The target is a RES domain-containing protein from Bacteroidota.

Target sequence: MIVYRLVKARYSHDISGKGAELCGGRWNSIGTPMLYACQSRALAMTEVAVHIPLGILPDDYVLLTLYVPDEAGMKVIPPSKLPSAWYHYPPMSTTQRIGDEFIKEAAYLVLQVPSAVVREDFIVLINPNHTAFHDIKILESNPFIFDKRLFQHSS

Starting minibinder: QSPLYRELVRAFKEFIEAFEGYAETEEDKEYFRELKRLYKKVLKNDDDESLEELRKFFKENSGVPQ

The two are predicted to dock like this:
């Protein structure tokens, strides 16, 4: 399958999941590496944009197009298996434990989970410690230009 | 020091080694200078406070998506 990741240019060669390991995330505790990706360019853009203040046009971003082999398996967590309000900020320990177990078990390369940002869409979690991870390829790495209207104040 | 502490110290070392060479702008170079300064402080002090200072700086300034 093809997935997308929108990152600062200095990270355009990296898919290690080290940033998530150092910071923690919604689906991983600090100390657990995780590669977060999206099934569409629009979702990847939206997931980044929600963290950028109005009045700032982000620059120096690169869109990665990744090939992920399907044969290594994918598991899906439907929204019905998550507690109510799981999508609120800050992240719950429940979703972090789900991701931590996914990494530790390494039964699947990919875990598909609901997006907290665009409900009814899904994001893709990829296990850097899975044996098939080495088969993932960066197909493209292209500069990404945000539309400035996304970050304009309403007048 | 906890297993998580030691893992994070190792992870920061690996991050610096992997990405410092890609710092081309003056902004990126300043970022890695400060990151390395805080990392060396962790090695010197070997305590949770220094590691949390490093981690907070990283989280606020790295631009690394989740």
């Amino acid at each position: 399958m093809i997935v997308y990741r929108l990152v600062k240019a200095r990270y355009s060669h990296d898919i290690s999941g080290k940033g998530a390991e150092l910071c923690g995330g919604r689906w991983n505790s600090i100390g657990t590496p995780m590669l977060y990706a999206c099934q569409s360019r629009a979702l990847a853009m939206t997931e980044v944009a929600v963290h950028i203040p109005l009045g700032i046009l982000p620059d120096d971003y690169v869109l990665l197009t990744l090939y992920v082999p399907d044969e290594a398996g994918m598991k899906v967590i439907p929204p019905s298996k998550l507690p109510s309000a799981w999508y609120h900020y800050p992240p719950m320990s429940t979703t972090q434990r789900i991701g931590d177990e996914f990494i530790k078990e390494a039964a699947y390369l990919v875990l598909q989970v609901p997006s907290a940002v665009v409900r009814e869409d899904f994001i893709v979690l990829i296990n850097p410690n899975h044996t098939a991870f080495h088969d993932i390829k960066i197909l493209e790495s292209n500069p990404f230009i945000f539309d400035k209207r996304l970050f304009q104040h309403s007048s | 020091q906890s297993p998580l502490y030691r893992e994070l110290v190792r992870a920061f070392k690996e991050f610096i080694e992997a990405f410092e060479g890609y710092a081309e702008t003056e902004e990126d170079k300043e970022y890695f200078r400060e990151l390395k300064r805080l990392y060396k402080k962790v090695l010197k002090n070997d305590d949770d406070e220094s590691l949390e200072e490093l981690r907070k700086f990283f989280k606020e300034n790295s631009g690394v998506p989740q």

All structures and changes in binding described here come from computational prediction, not from laboratory measurement.

Problem 1. The starting minibinder is the parent sequence until a variant outranks it. Its Ala11, in helix 1, rests against target Leu22. What does the swap A11G do?

Solution. Computed binding stays about level, and alanine is kept. Glycine only grazes target Lys18 and Leu22, while contact with target Tyr11 is gained by binder Tyr31 and lost by binder Phe19. The alanine methyl group seems to contribute little.

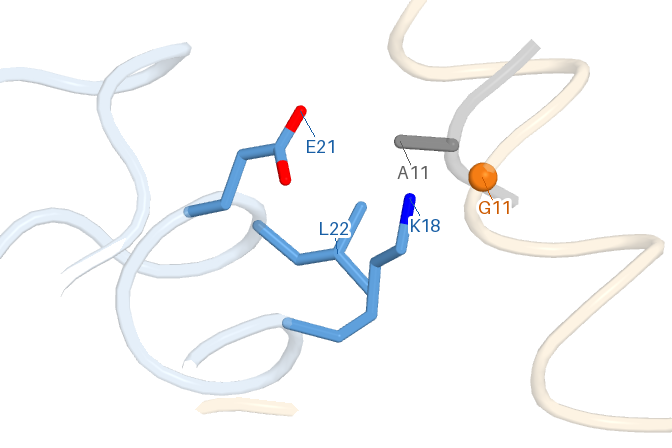
A11G is shown with the old side chain in gray, the new residue in orange, and target Lys18, Glu21 and Leu22 in blue. Here and below, any dashes link polar atoms that lie close in one sampled model; the text goes by what most predictions agree on, which may be fewer bonds.

Problem 2. Pro65, in the binder's tail, touches target Val7. Does P65G matter?

Solution. The prediction hardly moves, so the parent sequence stands. Gly65 makes no consistent contact with the target, which suggests that both the proline's stiffness and its packing are dispensable.

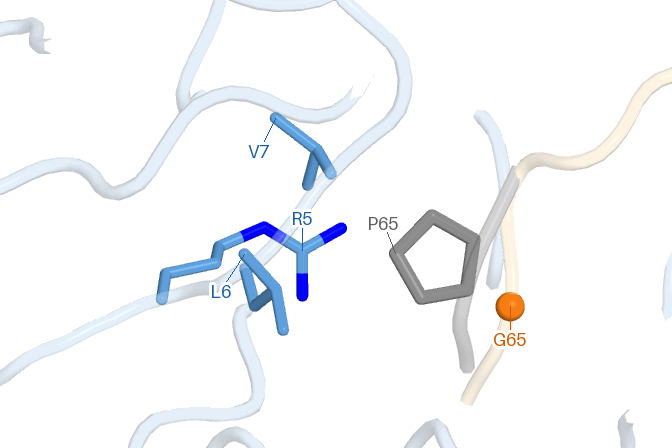
P65G is shown beside target Arg5, Leu6 and Val7.

Problem 3. Also in the tail, binder Val64 lies against target Tyr11 and Gly19. How does V64Y fare?

Solution. The variant roughly ties with the parent sequence and is set aside. Tyrosine still meets target Gly19 but leaves Tyr11, so the extra bulk apparently adds no useful packing.

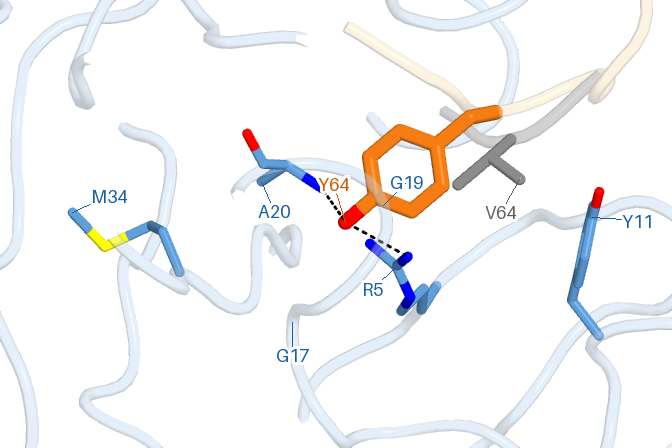
V64Y appears with target residues including Tyr11, Gly19 and Ala20.

Problem 4. Binder Phe19, in helix 1, contacts target Tyr11, His13 and Asp14. What follows from F19E?

Solution. Computed binding goes down, and the swap is dropped. The variant cannot be placed reliably on the target, so its contacts are unknown. One plausible cause is repulsion between the new carboxylate and target Asp14.

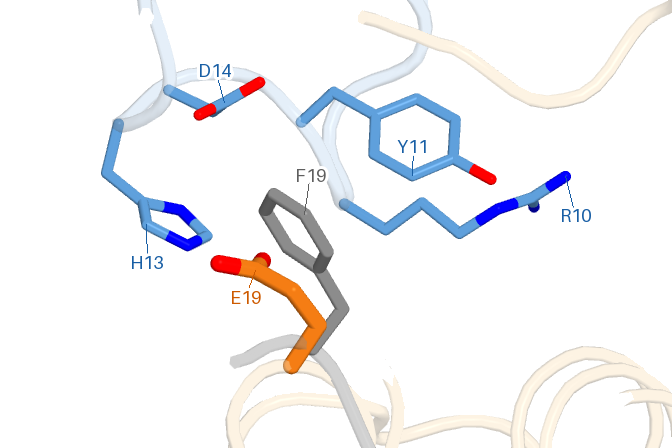
F19E is overlaid on the parent's pose, near target Tyr11, His13 and Asp14.

Problem 5. In helix 3, binder Lys59 leans on target Cys23. What happens when K59G removes the side chain?

Solution. The swap is predicted to be tolerated, without a gain that would carry it forward. Glycine just brushes target Cys23, so the lysine's contact is probably a minor one.

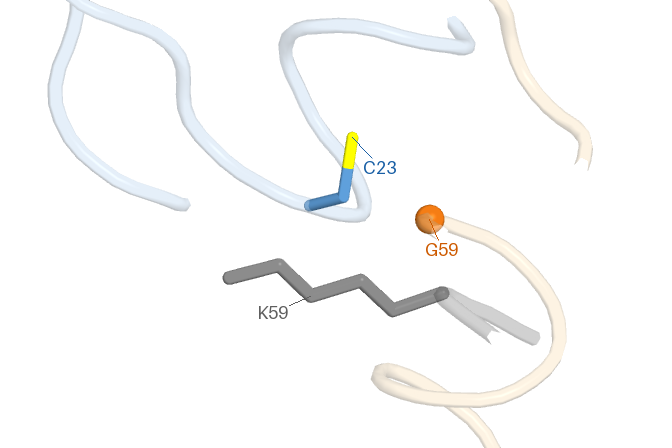
K59G is shown next to target Cys23.

Problem 6. Binder Phe12, in helix 1, is among several nonpolar residues around target Leu22. What is the effect of F12N?

Solution. This variant scores below the parent sequence, so Phe12 stays. No dependable bound structure emerges, but a small polar amide would presumably cover the target's leucine less well than an aromatic ring.

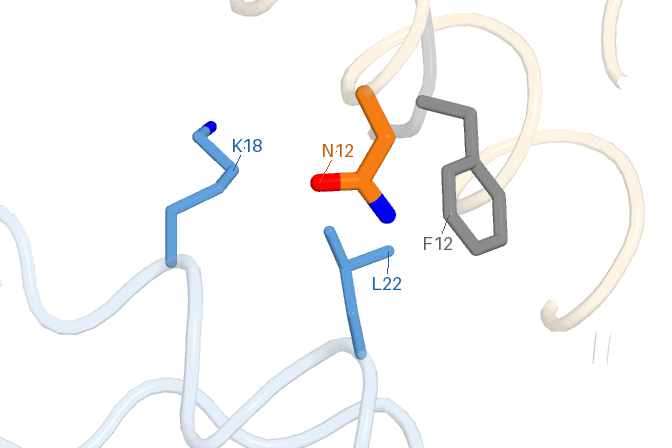
F12N is superimposed on the parent's pose, with target Lys18 and Leu22.

Problem 7. F19L puts an aliphatic side chain where binder Phe19 meets target Tyr11, His13 and Asp14. How does it compare?

Solution. It comes out behind in the prediction and is not kept. Its placement on the target is uncertain. Leucine may lose the ring's flat packing surface while offering nothing to the polar groups nearby, so hydrophobicity alone seems insufficient here.

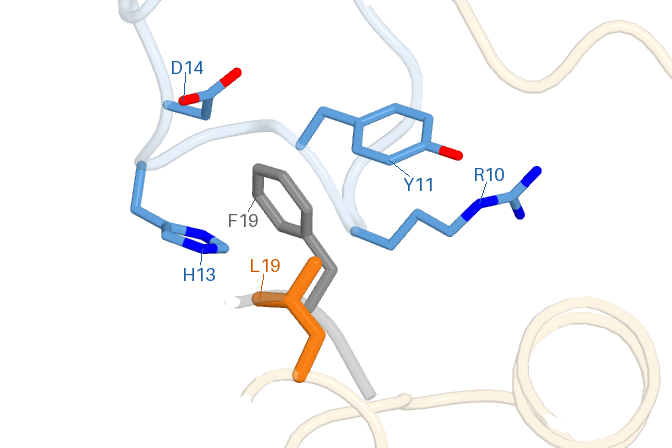
F19L is laid over the parent's pose, beside target Tyr11, His13 and Asp14.

Problem 8. Binder Leu8, in helix 1, nestles against target Leu22 and Ile30. What does L8E do?

Solution. The swap is predicted to diminish binding, and leucine remains. The modelled complex is too uncertain for contacts to be read. A charge is probably costly against two nonpolar side chains, and nearby target Glu21 may repel it.

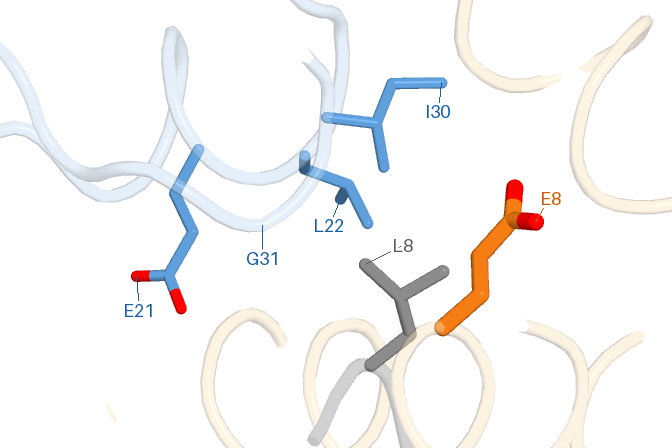
L8E is shown with target Glu21, Leu22 and Ile30.

Problem 9. F19N replaces the binder's ring beside target Tyr11, His13 and Asp14 with a short amide. Where does this variant rank?

Solution. It scores far above the parent sequence and takes its place. Asn19 stays against target Tyr11 and His13 and hydrogen bonds to His13 and Asp14. Binder Ala18 adds a backbone hydrogen bond to target His13, though binder Leu8 loses touch with target Ile30. The likely advantage is a neutral group that can both donate and accept hydrogen bonds. Leucine's side chain does neither, and glutamate's is longer and shares the aspartate's charge.

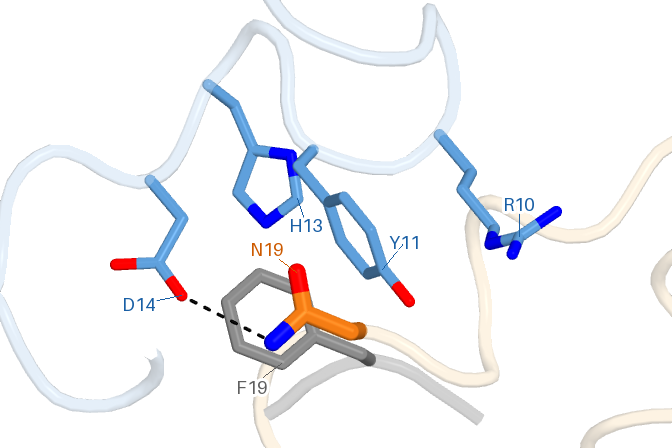
F19N appears among target Arg10, Tyr11, His13 and Asp14.

Problem 10. The parent sequence now carries F19N. Its Phe58, in helix 3, covers target Gly19, Leu22 and Cys23. What comes of F58L?

Solution. Predicted binding is about the same, and Phe58 is retained. Leucine still reaches target Leu22 and Cys23, while binder Phe15 picks up target Gly19, which may compensate for the smaller side chain.

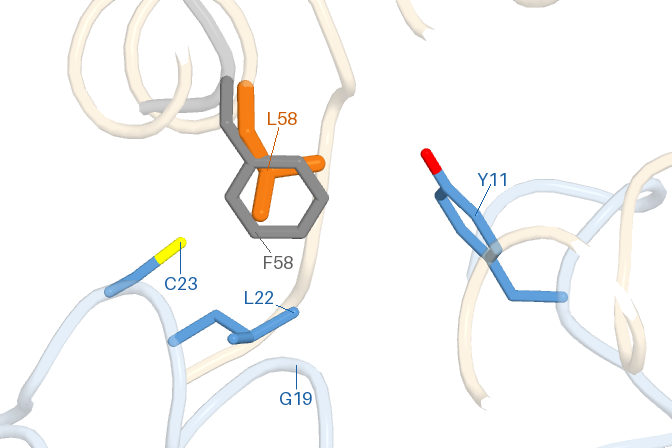
F58L is shown with target Gly19, Leu22 and Cys23.

Problem 11. Binder Asp28, in helix 2, forms a salt bridge with target Arg10 but also sits near the negative charge of target Asp60. What does neutralizing it with D28Q do?

Solution. Computed binding goes down sharply, so Asp28 stays. Glutamine makes only glancing contact with target Ala9 and Arg10. Backbone hydrogen bonds also vanish between binder Ala18 and target His13 and between binder Ser62 and target Arg10. The salt bridge appears to outweigh any repulsion and may steady the surrounding interface.

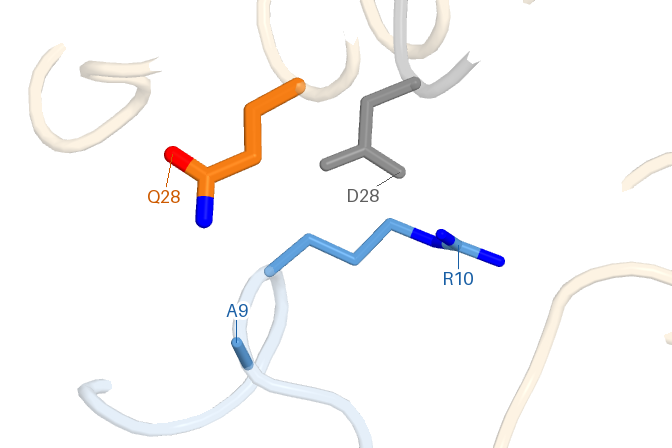
D28Q is shown beside target Ala9 and Arg10.

Problem 12. Binder Ala11 offers a methyl group to target Leu22. How does A11W, with its much larger surface, perform?

Solution. The swap is predicted to be severely damaging and is discarded. No trustworthy binding arrangement is found. Since glycine is tolerated here, the likeliest trouble is that the indole is too large to fit between the helix and the target.

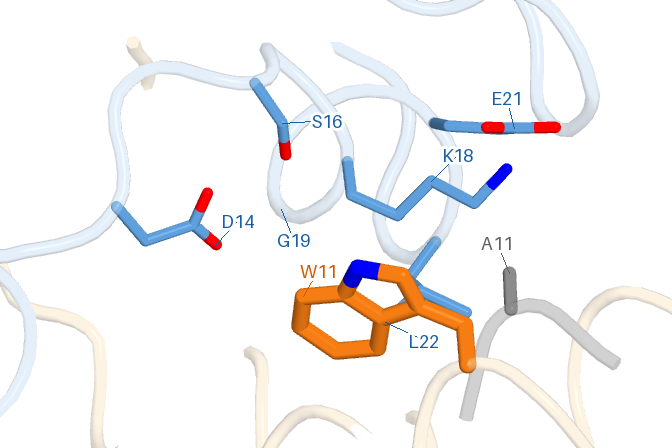
A11W appears with target residues including Lys18, Glu21 and Leu22.

Problem 13. A11T gives the same binder alanine, next to target Leu22, a hydroxyl and an extra methyl group. What is the result?

Solution. The variant comes out ahead in the prediction and becomes the parent sequence. Thr11 contacts target Lys18, Glu21 and Leu22 and hydrogen bonds to Glu21, while binder Leu8 regains target Ile30. Threonine seems small enough to fit, yet able to reach a polar partner that alanine and glycine leave unused.

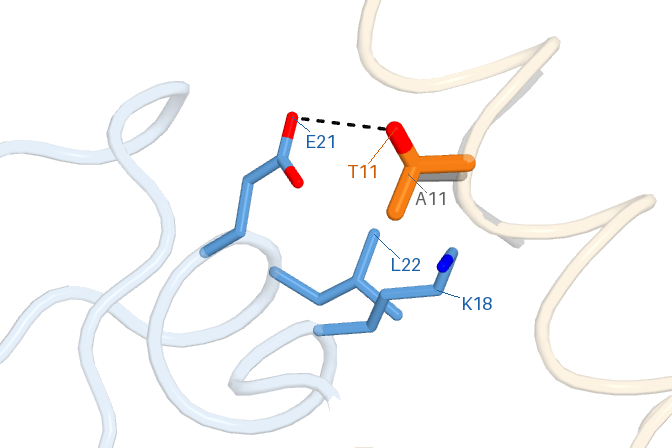
A11T is shown with target Lys18, Glu21 and Leu22.

Problem 14. With F19N and A11T in place, binder Tyr22 in helix 1 lies against target His13. Does Y22I change anything?

Solution. The two sequences rank about equally, and tyrosine is kept. Isoleucine also touches target His13, so a ring seems unnecessary. Binder Asn19 loses its hydrogen bond to that histidine, and binder Tyr31 replaces Asn19 against target Tyr11.

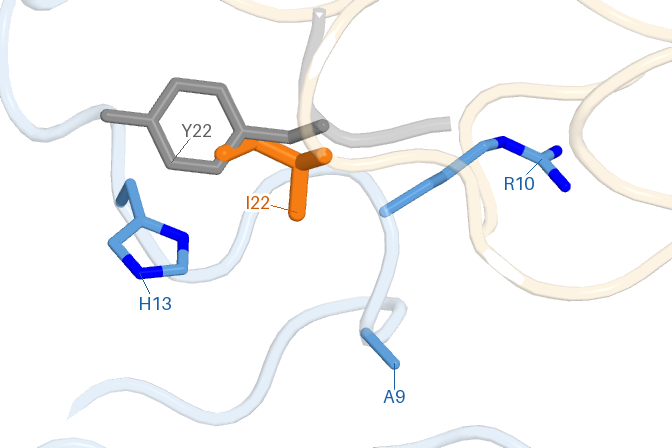
Y22I is shown near target Ala9, Arg10 and His13.

Problem 15. F12Y adds a hydroxyl to binder Phe12, whose ring presses on target Leu22. How does the variant rank?

Solution. It is level with the parent sequence in the prediction and is not adopted. Tyrosine keeps the contact, although binder Arg55 loses a hydrogen bond to the backbone of target Leu22. Taken with F12N, this suggests that the ring's broad nonpolar face is what counts.

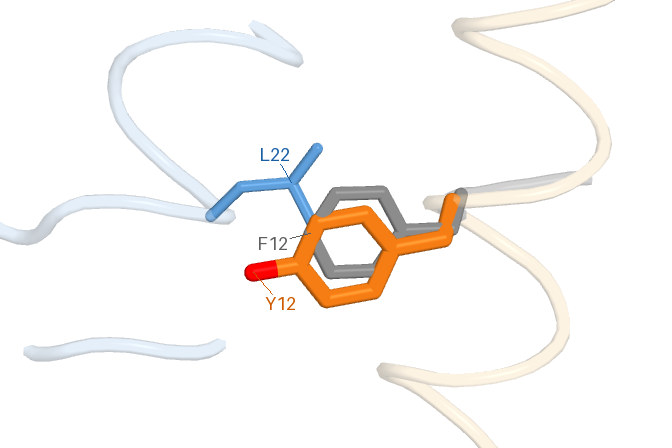
F12Y appears beside target Leu22.

Problem 16. What if Y22K puts a flexible, positively charged side chain where binder Tyr22 meets target His13?

Solution. Computed binding is essentially unchanged, as is the choice of parent sequence. Lysine lies along target His13 too, and binder Tyr31 again takes over from Asn19 at target Tyr11. With aromatic, branched and charged residues all serving, binder position 22 looks permissive.

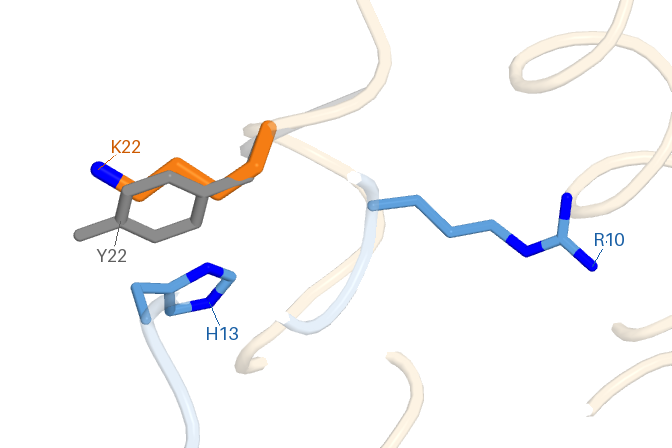
Y22K is shown with target Arg10 and His13.

Problem 17. Binder Phe58 spans target Gly19, Leu22 and Cys23. What does the smaller, more polar ring of F58H do?

Solution. Histidine is predicted to be tolerated but no better, so phenylalanine remains. His58 touches target Leu22 and hydrogen bonds to the backbone of target Gly19. That bond may offset the loss of its contact with target Cys23 and of binder Arg55's hydrogen bond to target Leu22.

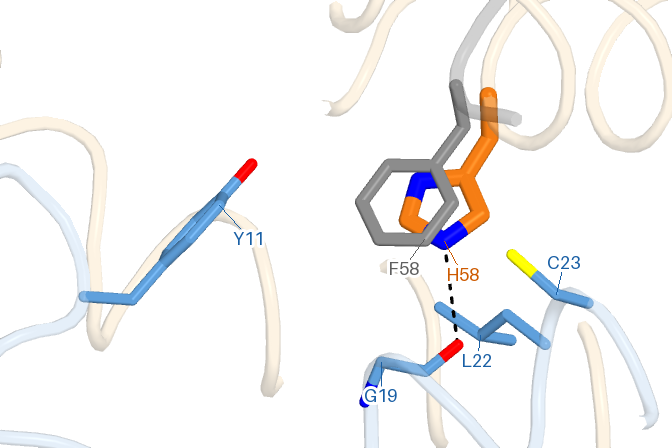
F58H appears among target Tyr11, Gly19, Leu22 and Cys23.

Problem 18. Binder Phe15, in helix 1, now contacts target Tyr11 and Leu22. What is the effect of shrinking it with F15V?

Solution. The swap is predicted to boost binding and is kept. Val15 touches target Tyr11 and Lys18, and binder Tyr31, Phe32 and Phe58 all come into contact with target Tyr11. Removing the bulky ring may let these aromatics gather around the target's tyrosine. This apparently outweighs the loss of hydrogen bonds from binder Ala18 and Asn19 to target His13 and from binder Ser62 to target Tyr11.

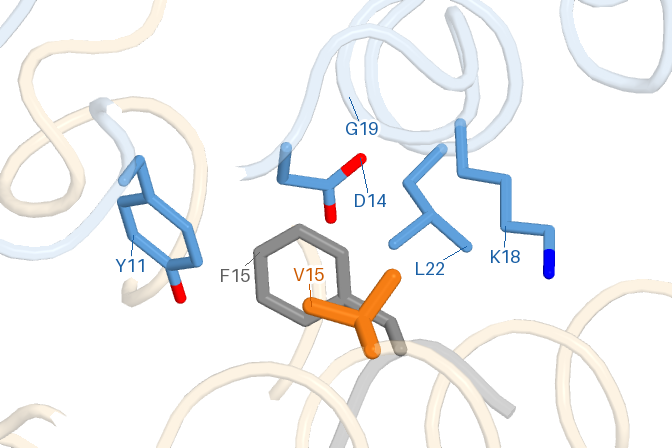
F15V is shown with target residues including Tyr11, Lys18 and Leu22.

The highest-ranked variant combines A11T, F15V and F19N, and comes out far ahead of the starting minibinder in the prediction.

Its sequence: QSPLYRELVRTFKEVIEANEGYAETEEDKEYFRELKRLYKKVLKNDDDESLEELRKFFKENSGVPQ

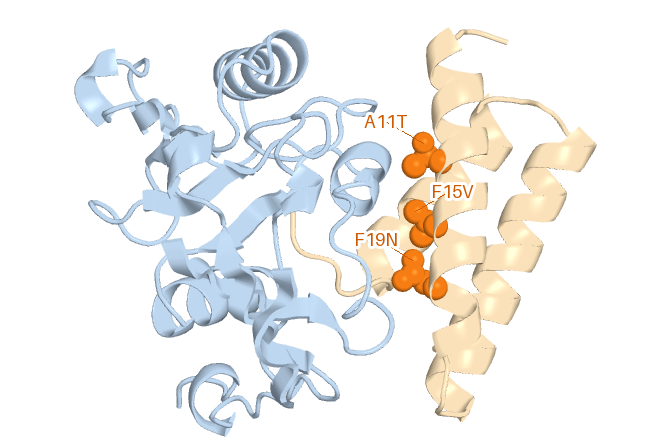
The final complex is shown with the target in pale blue, the binder in pale orange, and the side chains that differ from the start as orange spheres.

Against this target, the predictions favor nonpolar packing around target Leu22 and Tyr11, supported by well-placed polar groups. On binder helix 1, that means leucine at position 8 and an aromatic ring at 12 to cover target Leu22, threonine at 11 to hydrogen bond with target Glu21, and asparagine at 19 to do the same with target Asp14. A compact valine is preferred at 15, probably because it leaves room for aromatics from the other helices to reach target Tyr11. On helix 2, Asp28 should keep its salt bridge with target Arg10.

Binder positions 22, 58, 59, 64 and 65 accept the swaps tried with little computed effect. The predictions disfavor a negative charge at 8 or 19, leucine at 19 and a small polar residue at 12, and they weigh most heavily against a bulky ring at 11 or loss of the charge at 28.